# Fitting a helical minibinder to a DUF6970 surface

This site on a DUF6970 domain-containing protein from Bacteroidota posed a problem of mixed chemistry. Nonpolar side chains lay among charged ones and exposed backbone groups, so a binder had to cover the former without leaving the others buried and unpaired. Every structure and effect described here was computed, and none rests on a binding measurement.

Target sequence: MKYILLMSAGLMIFAACNKSGKITGGSACIKGKVTDFRSGTEICSSGATVKQYTFQSQNVYVFDQGTCGADFARPVLHENCDTLGFLGGIAGNGAINGQHFYDNATYVSTIWSN

Starting binder: QPYDYSDHNRYLRQMLQQLQDYLEEAERAGGGSMSKAQRARIMWYIQEIEKQLERNRRRLEEQRAQQAAQQ

Structure prediction before any mutation:
Amino acid sequence: MKYILLMSAGLMIFAACNKSGKITGGSACIKGKVTDFRSGTEICSSGATVKQYTFQSQNVYVFDQGTCGADFARPVLHENCDTLGFLGGIAGNGAINGQHFYDNATYVSTIWSN
Amino acid sequence: QPYDYSDHNRYLRQMLQQLQDYLEEAERAGGGSMSKAQRARIMWYIQEIEKQLERNRRRLEEQRAQQAAQQ
């Protein structure tokens, strides 16, 4: 029984927090926001995502809880974790900072999903 | 380039008002119109907006203090 088993047991403890995927991008503060988001009881058990876009020459992140319930808004966070605004649902339309988001954003990656 | 924190807060206050109105209407419509999970999510959005409003206010105060100190 090598140190690999000890590290595997530690990873299994973190995986026992019901991980569905790795966080593959974002700043340290964005990774913290994703960790909080995926641990929330109000997100769907599958189909939730955090997607990175380039918008107004900035890295931004759209937090989507999935489609298992009512259509809420999707928060849009800047790389520095500022809340820029919300897309769709009851909280917003399609504009962030005066520009329609999907007309002016380029998808980069999905940094987390479950 | 100075970010326009005042304009961003105007936008955020509009969003906050819409979320608060939604909660009030759902409570008046009775207990079947909103689940506990939906309510918790909207409260989380409200908290995130309130945190951002405060960050923007502090950044505005810092900008004005710097301008006054450079007079």
């Amino acid at each position: 029984m090598k140190y690999i088993l000890l590290m595997s047991a530690g990873l299994m403890i973190f995986a026992a927090c019901n991980k569905s995927g790795k966080i593959t991008g974002g700043s340290a503060c964005i990774k913290g926001k994703v960790t909080d988001f995926r641990s929330g009881t109000e997100i769907c058990s599958s189909g939730a995502t955090v997607k990175q876009y380039t918008f107004q020459s900035q890295n931004v992140y759209v937090f989507d809880q999935g489609t298992c319930g009512a259509d809420f808004a999707r928060p849009v966070l800047h790389e520095n974790c500022d809340t820029l605004g919300f897309l769709g649902g009851i909280a917003g339309n399609g504009a962030i900072n005066g520009q329609h988001f999907y007309d002016n954003a380029t998808y980069v990656s999905t940094i987390w999903s479950n | 380039q100075p970010y326009d924190y005042s304009d961003h807060n105007r936008y955020l206050r509009q969003m906050l008002q819409q979320l608060q109105d939604y909660l009030e209407e759902a409570e008046r419509a009775g207990g079947g119109s909103m689940s506990k999970a939906q309510r918790a999510r909207i409260m989380w959005y409200i908290q995130e907006i309130e945190k951002q409003l405060e960050r923007n206010r502090r950044r505005l105060e810092e900008q004005r203090a710097q301008q006054a100190a450079q007079q």

The 71-residue binder met the target with two helices. Each mutant was made from, and compared with, the best design so far, called the reference. Mutated positions always belong to the binder.

## H to K at position 8, R to L at position 59

In the first helix, H8 lay against target L84 and hydrogen-bonded to the backbone of T83 and L84. In the second, R59 formed a salt bridge with target D82. The mutant was a far poorer predicted binder and had no reliable pose. Leucine cannot pair with aspartate, but either mutation could have been responsible.

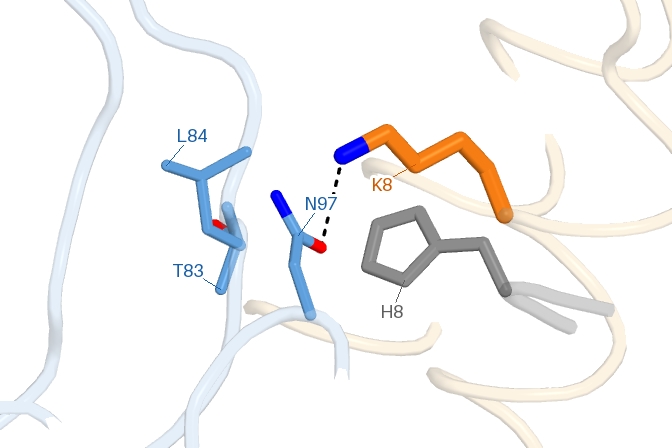
H to K at position 8 near target T83, L84 and N97, with the old side chain gray, the new one orange and target residues blue. Throughout, dashed lines are the polar contacts of just the one model drawn; the text goes by what most predictions agree on, which may be fewer bonds.

## P to E at position 2, M to Y at position 15, R to K at position 55

P2 sat in a loop without lasting target contact, first-helix M15 touched target F86 and A91, and second-helix R55 paired with target D82. Predicted affinity rose, and this mutant became the reference. Y15 and K55 kept the same partners, while E2 remained free. An aromatic ring may have suited F86 better, although no mutation was tested alone.

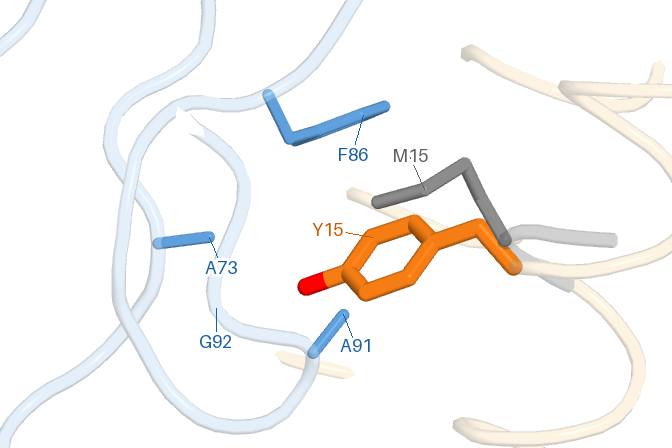
M to Y at position 15, with target F86 and A91.

## Y to R at position 15, A to E at position 37

Y15 rested on target F86 and A91, and second-helix A37 grazed target T41 and E42. The mutant came out behind in the prediction. R15 hydrogen-bonded to the A91 backbone but gave up the packing, and E37 found no stable partner. Lost aromatic contact or repulsion from target E42 could have accounted for the decline.

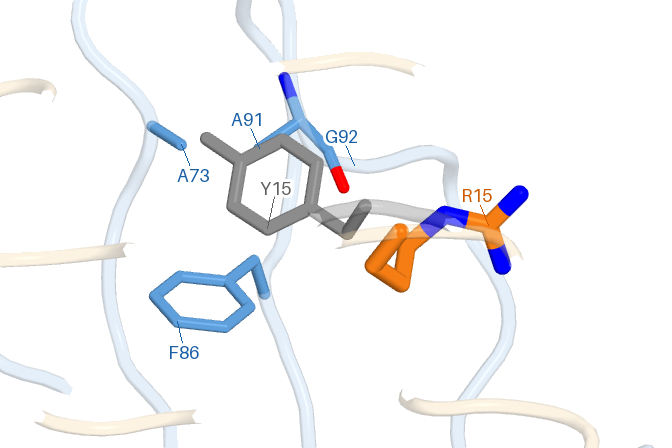
Y to R at position 15, with target F86 and A91.

## R to D at position 41, E to V at position 48, Q to F at position 52

Along the second helix, R41 touched target E42, and E48 paired with target K33. Q52 lay against target D82 and T83, hydrogen-bonding to the latter's backbone. Predicted affinity fell sharply, and no convincing complex emerged. Placing an acid beside E42 and removing the Q52 amide were both plausible causes.

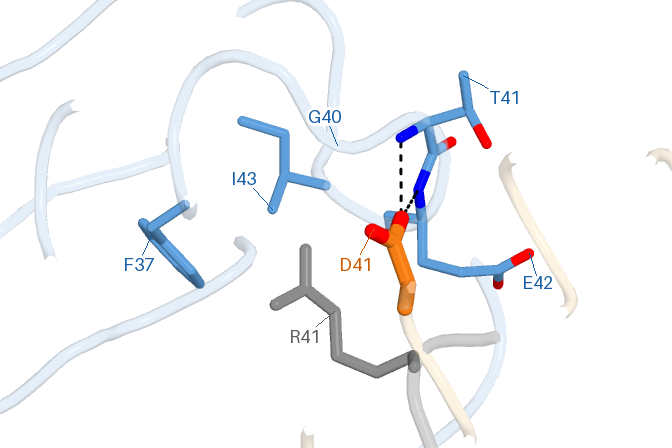
R to D at position 41, with target F37, T41 and E42.

## Y to F at position 3, A to V at position 37, I to L at position 49

Loop residue Y3 touched and hydrogen-bonded to target N97, A37 brushed target T41 and E42, and second-helix I49 contacted target F86. The mutant scored far below the reference in the prediction. F3, lacking the hydroxyl, lay on target L84 instead, while V37 met E42 and L49 stayed on F86. These modest changes did not readily explain so large a loss.

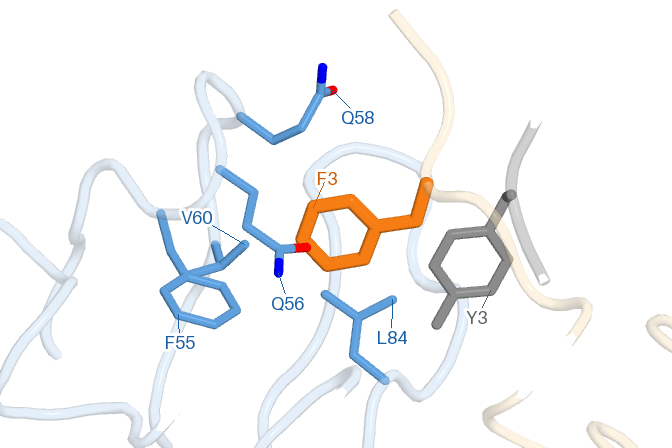
Y to F at position 3 near target L84, with the old binder laid onto the new pose.

## Q to N at position 1

The terminal Q1 had no persistent target contact. Predicted affinity was essentially unchanged, and the reference was retained. N1 was equally unengaged, consistent with a position outside the interface, though binder W44 gained contact with target F37.

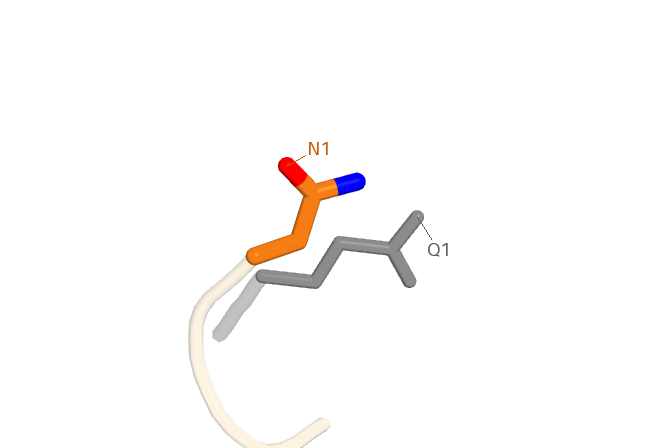
Q to N at position 1, with no target residue close enough to draw.

## H to Y at position 8, A to S at position 37, Q to H at position 52

H8 and Q52 both hydrogen-bonded to the target backbone around T83, whereas A37 only skimmed target T41 and E42. The mutant came out far behind in the prediction, with no dependable pose. Backbone hydrogen bonds demand precise geometry, which the replacements at 8 and 52 may have failed to supply.

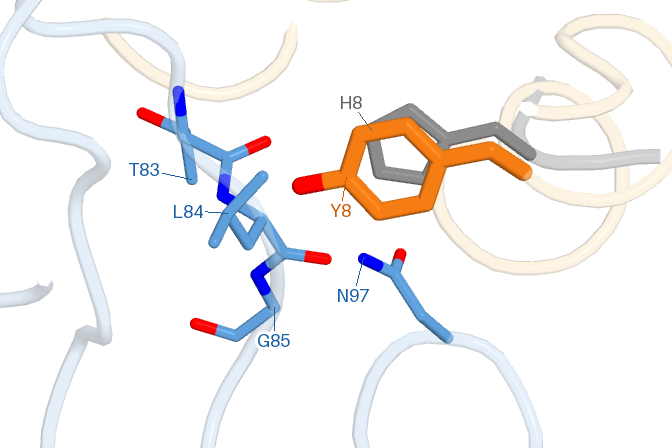
H to Y at position 8 near target T83 and L84, with the mutant laid onto the earlier pose.

## Y to K at position 45

Y45, in the second helix, covered target A73, P75 and F86 and hydrogen-bonded to the A73 backbone. The mutant was a poorer predicted binder. Its pose shifted, and K45 kept contact with A73 and F86 but lost P75, bonding instead to the backbone of target I90. A flexible, charged chain probably covered this nonpolar patch less well than a ring.

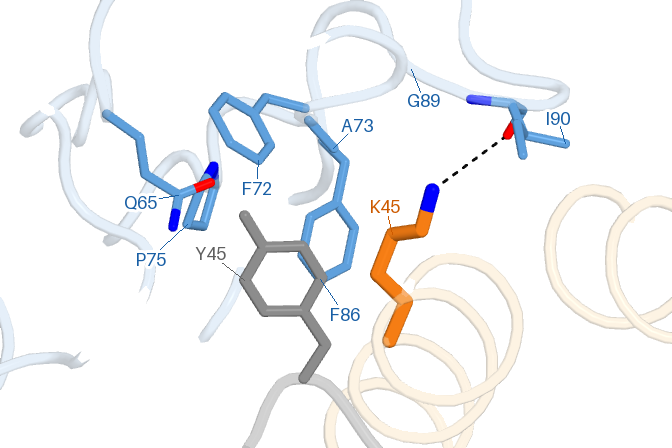
Y to K at position 45, with target A73, P75, F86 and I90.

## R to Y at position 59

R59 supplied a salt bridge to target D82. With this single mutation, predicted affinity dropped steeply. Y59 scarcely reached D82, suggesting that the lost charge pair had been an important anchor.

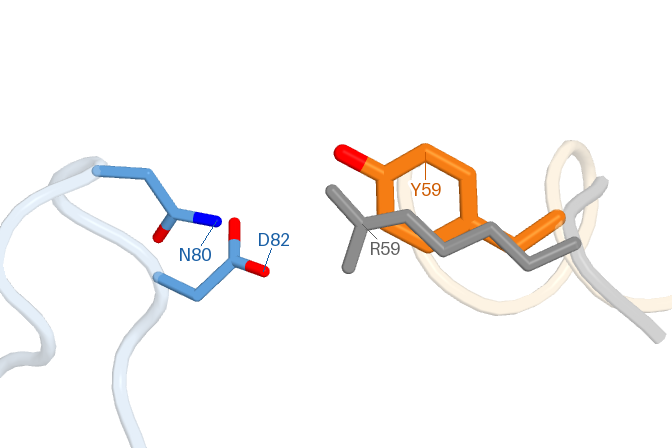
R to Y at position 59, with target N80 and D82.

## A to Q at position 37

A37 made only glancing contact with target T41 and E42. The mutant scored level with the reference in the prediction and was not kept. Q37 leaned on E42, and binder W44 met target F37. This position apparently had room for a longer neutral side chain but gained little from it.

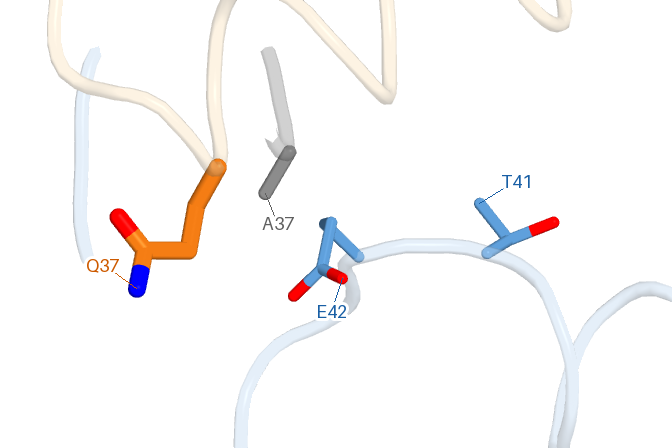
A to Q at position 37, with target T41 and E42.

## R to I at position 41, Y to F at position 45, R to E at position 59

R41 touched target E42, Y45 covered the patch around target P75 and bonded to the A73 backbone, and R59 paired with target D82. The result was a much poorer predicted binder that could not be placed reliably. E59 could have repelled D82 and F45 lacked a hydrogen-bonding hydroxyl, but the three effects were inseparable.

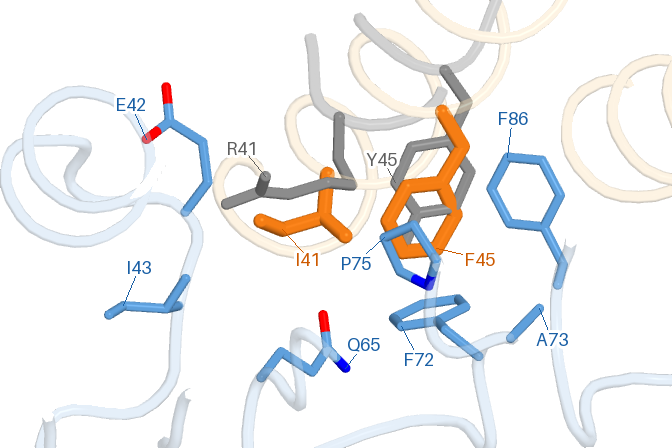
R to I at position 41 and Y to F at position 45, with target E42, A73, P75 and F86.

## I to L at position 42, Q to P at position 52, R to K at position 59

Second-helix I42 rested on target F72, Q52 bonded to the target T83 backbone, and R59 paired with target D82. Predicted affinity fell a long way, leaving the pose unresolved. Helix-breaking proline was the likeliest cause, so the mutant said little about the conservative mutations beside it.

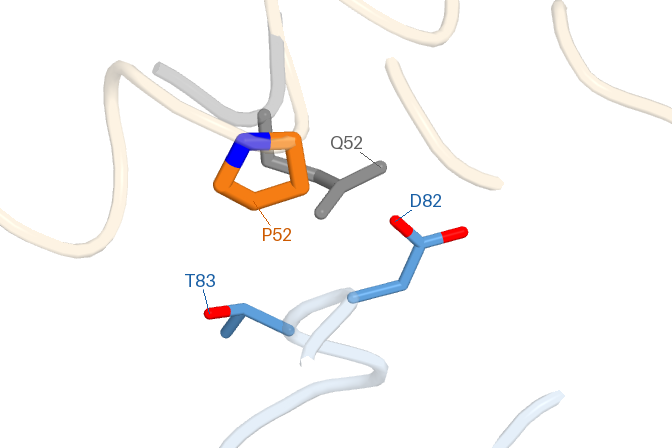
Q to P at position 52 near target D82 and T83, with the mutant laid onto the earlier pose.

## I to G at position 42, E to D at position 48, R to Y at position 59

These residues engaged target F72, K33 and D82, respectively. In the prediction the mutant scored far below the reference and lacked a credible pose. Y59 had already been costly alone, and glycine may have added to the damage by removing packing and loosening the helix.

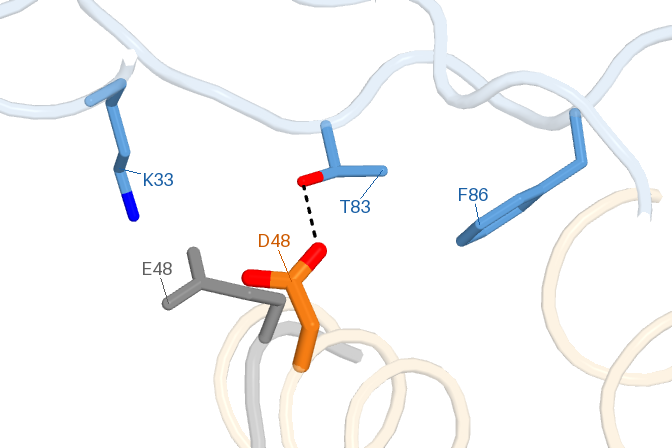
E to D at position 48, with target K33, T83 and F86.

## I to T at position 49

I49 pressed against target F86. The mutant came out ahead in the prediction and became the reference. T49 hardly touched F86, while binder Y11 traded its hydrogen bond to the F86 backbone for one to the backbone of target A95, also meeting I96 and N97. The smaller side chain may have let the helices settle differently, though the contacts gave no clear explanation.

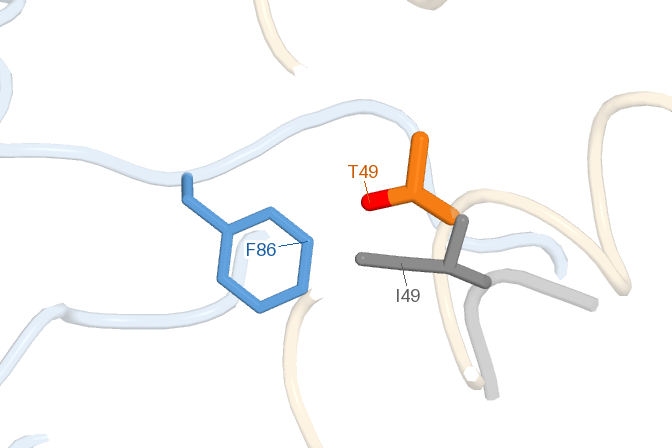
I to T at position 49, with target F86.

## Y to F at position 15, Y to H at position 22

In the first helix, Y15 lay on target F86 and A91, and Y22 on target I90. Predicted affinity fell markedly. Both new rings kept those partners, but binder L19 lost contact with I90. Weaker cover of I90 or the missing Y15 hydroxyl may have mattered, although neither was isolated.

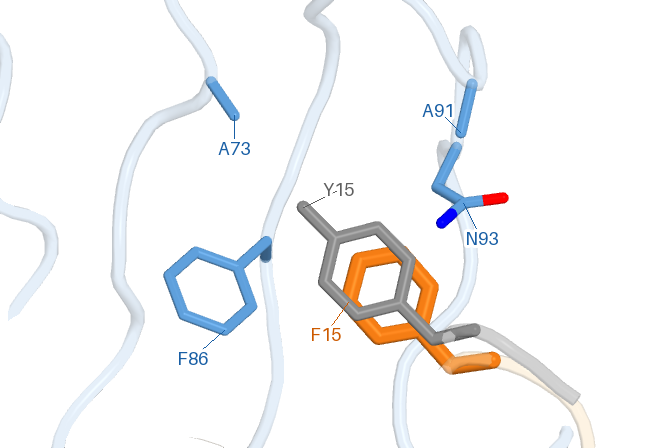
Y to F at position 15, with target F86, A91 and N93.

## K to I at position 55

K55 shared target D82 with binder R59. The prediction showed no appreciable change, and lysine was retained. I55 made only marginal contact with D82, so this salt bridge appeared dispensable while R59 remained.

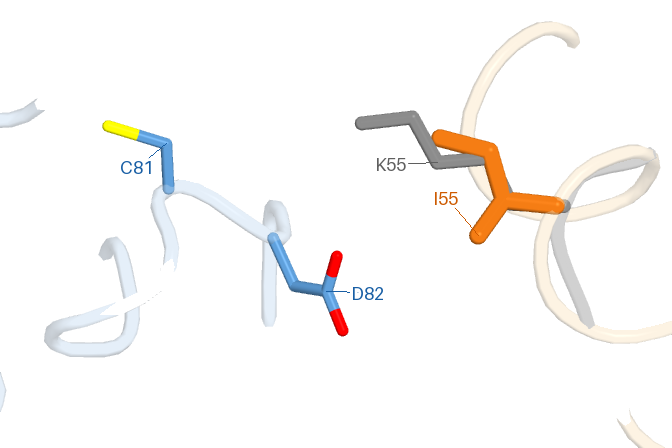
K to I at position 55, with target C81 and D82.

## Q to R at position 38, E to L at position 48

In the current reference, second-helix Q38 only grazed target D71, and E48, no longer paired with target K33, brushed target T83 and F86. The mutant was a better predicted binder and became the reference. In a shifted pose, R38 formed a salt bridge with target E42 and lay on F72, while L48 packed against K33 and P75. Binder Y11 regained its bond to the F86 backbone. Two poorly engaged residues had apparently found complementary partners, though their separate contributions were unknown.

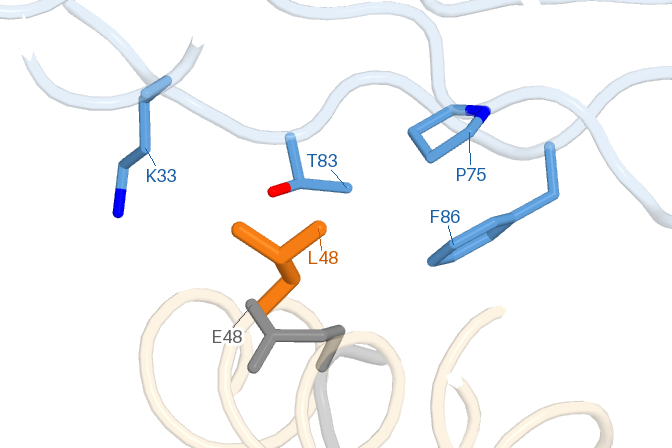
E to L at position 48, with target K33, P75, T83 and F86.

## The final design and the preferences of the site

That mutant was the best overall, a far better predicted binder than the start, with a confidently modelled interface. It carried the new residues E2, Y15, R38, L48, T49 and K55.

Final binder: QEYDYSDHNRYLRQYLQQLQDYLEEAERAGGGSMSKARRARIMWYIQLTEKQLEKNRRRLEEQRAQQAAQQ

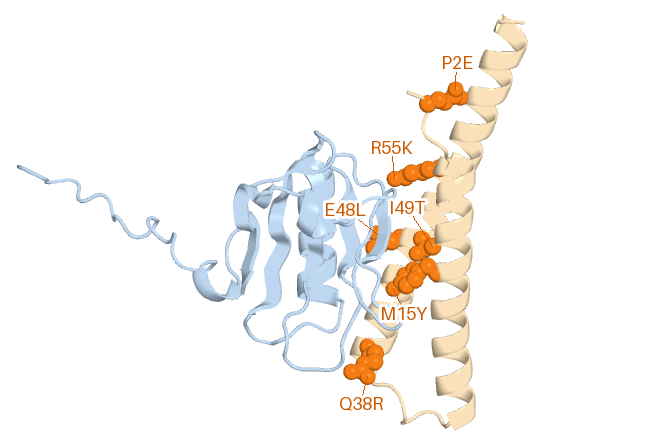
The whole final complex, with the target pale blue, the binder pale orange and side chains that differ from the start as orange spheres.

Single mutations gave the firmest guidance. The predictions favored arginine over tyrosine at 59, facing target D82, and tyrosine over lysine at 45, covering target A73, P75 and F86. They preferred threonine to isoleucine at 49, while positions 1, 37 and 55 tolerated the substitutions tested alone.

Combined mutations suggested tyrosine at 15 against target F86, arginine at 38 beside target E42, and leucine at 48 against target K33 and P75. The final model also used H8, Y11 and Q52 for hydrogen bonds to the target backbone between T83 and F86, R41 for bonds to target E42 and Q65, and W44 to cover target F37 and F63.

The predictions argued against losing the charge pair at 59 or the ring at 45. More tentatively, they disfavored acids facing target E42 or D82, replacement of H8 or Q52, and proline or glycine within the second helix.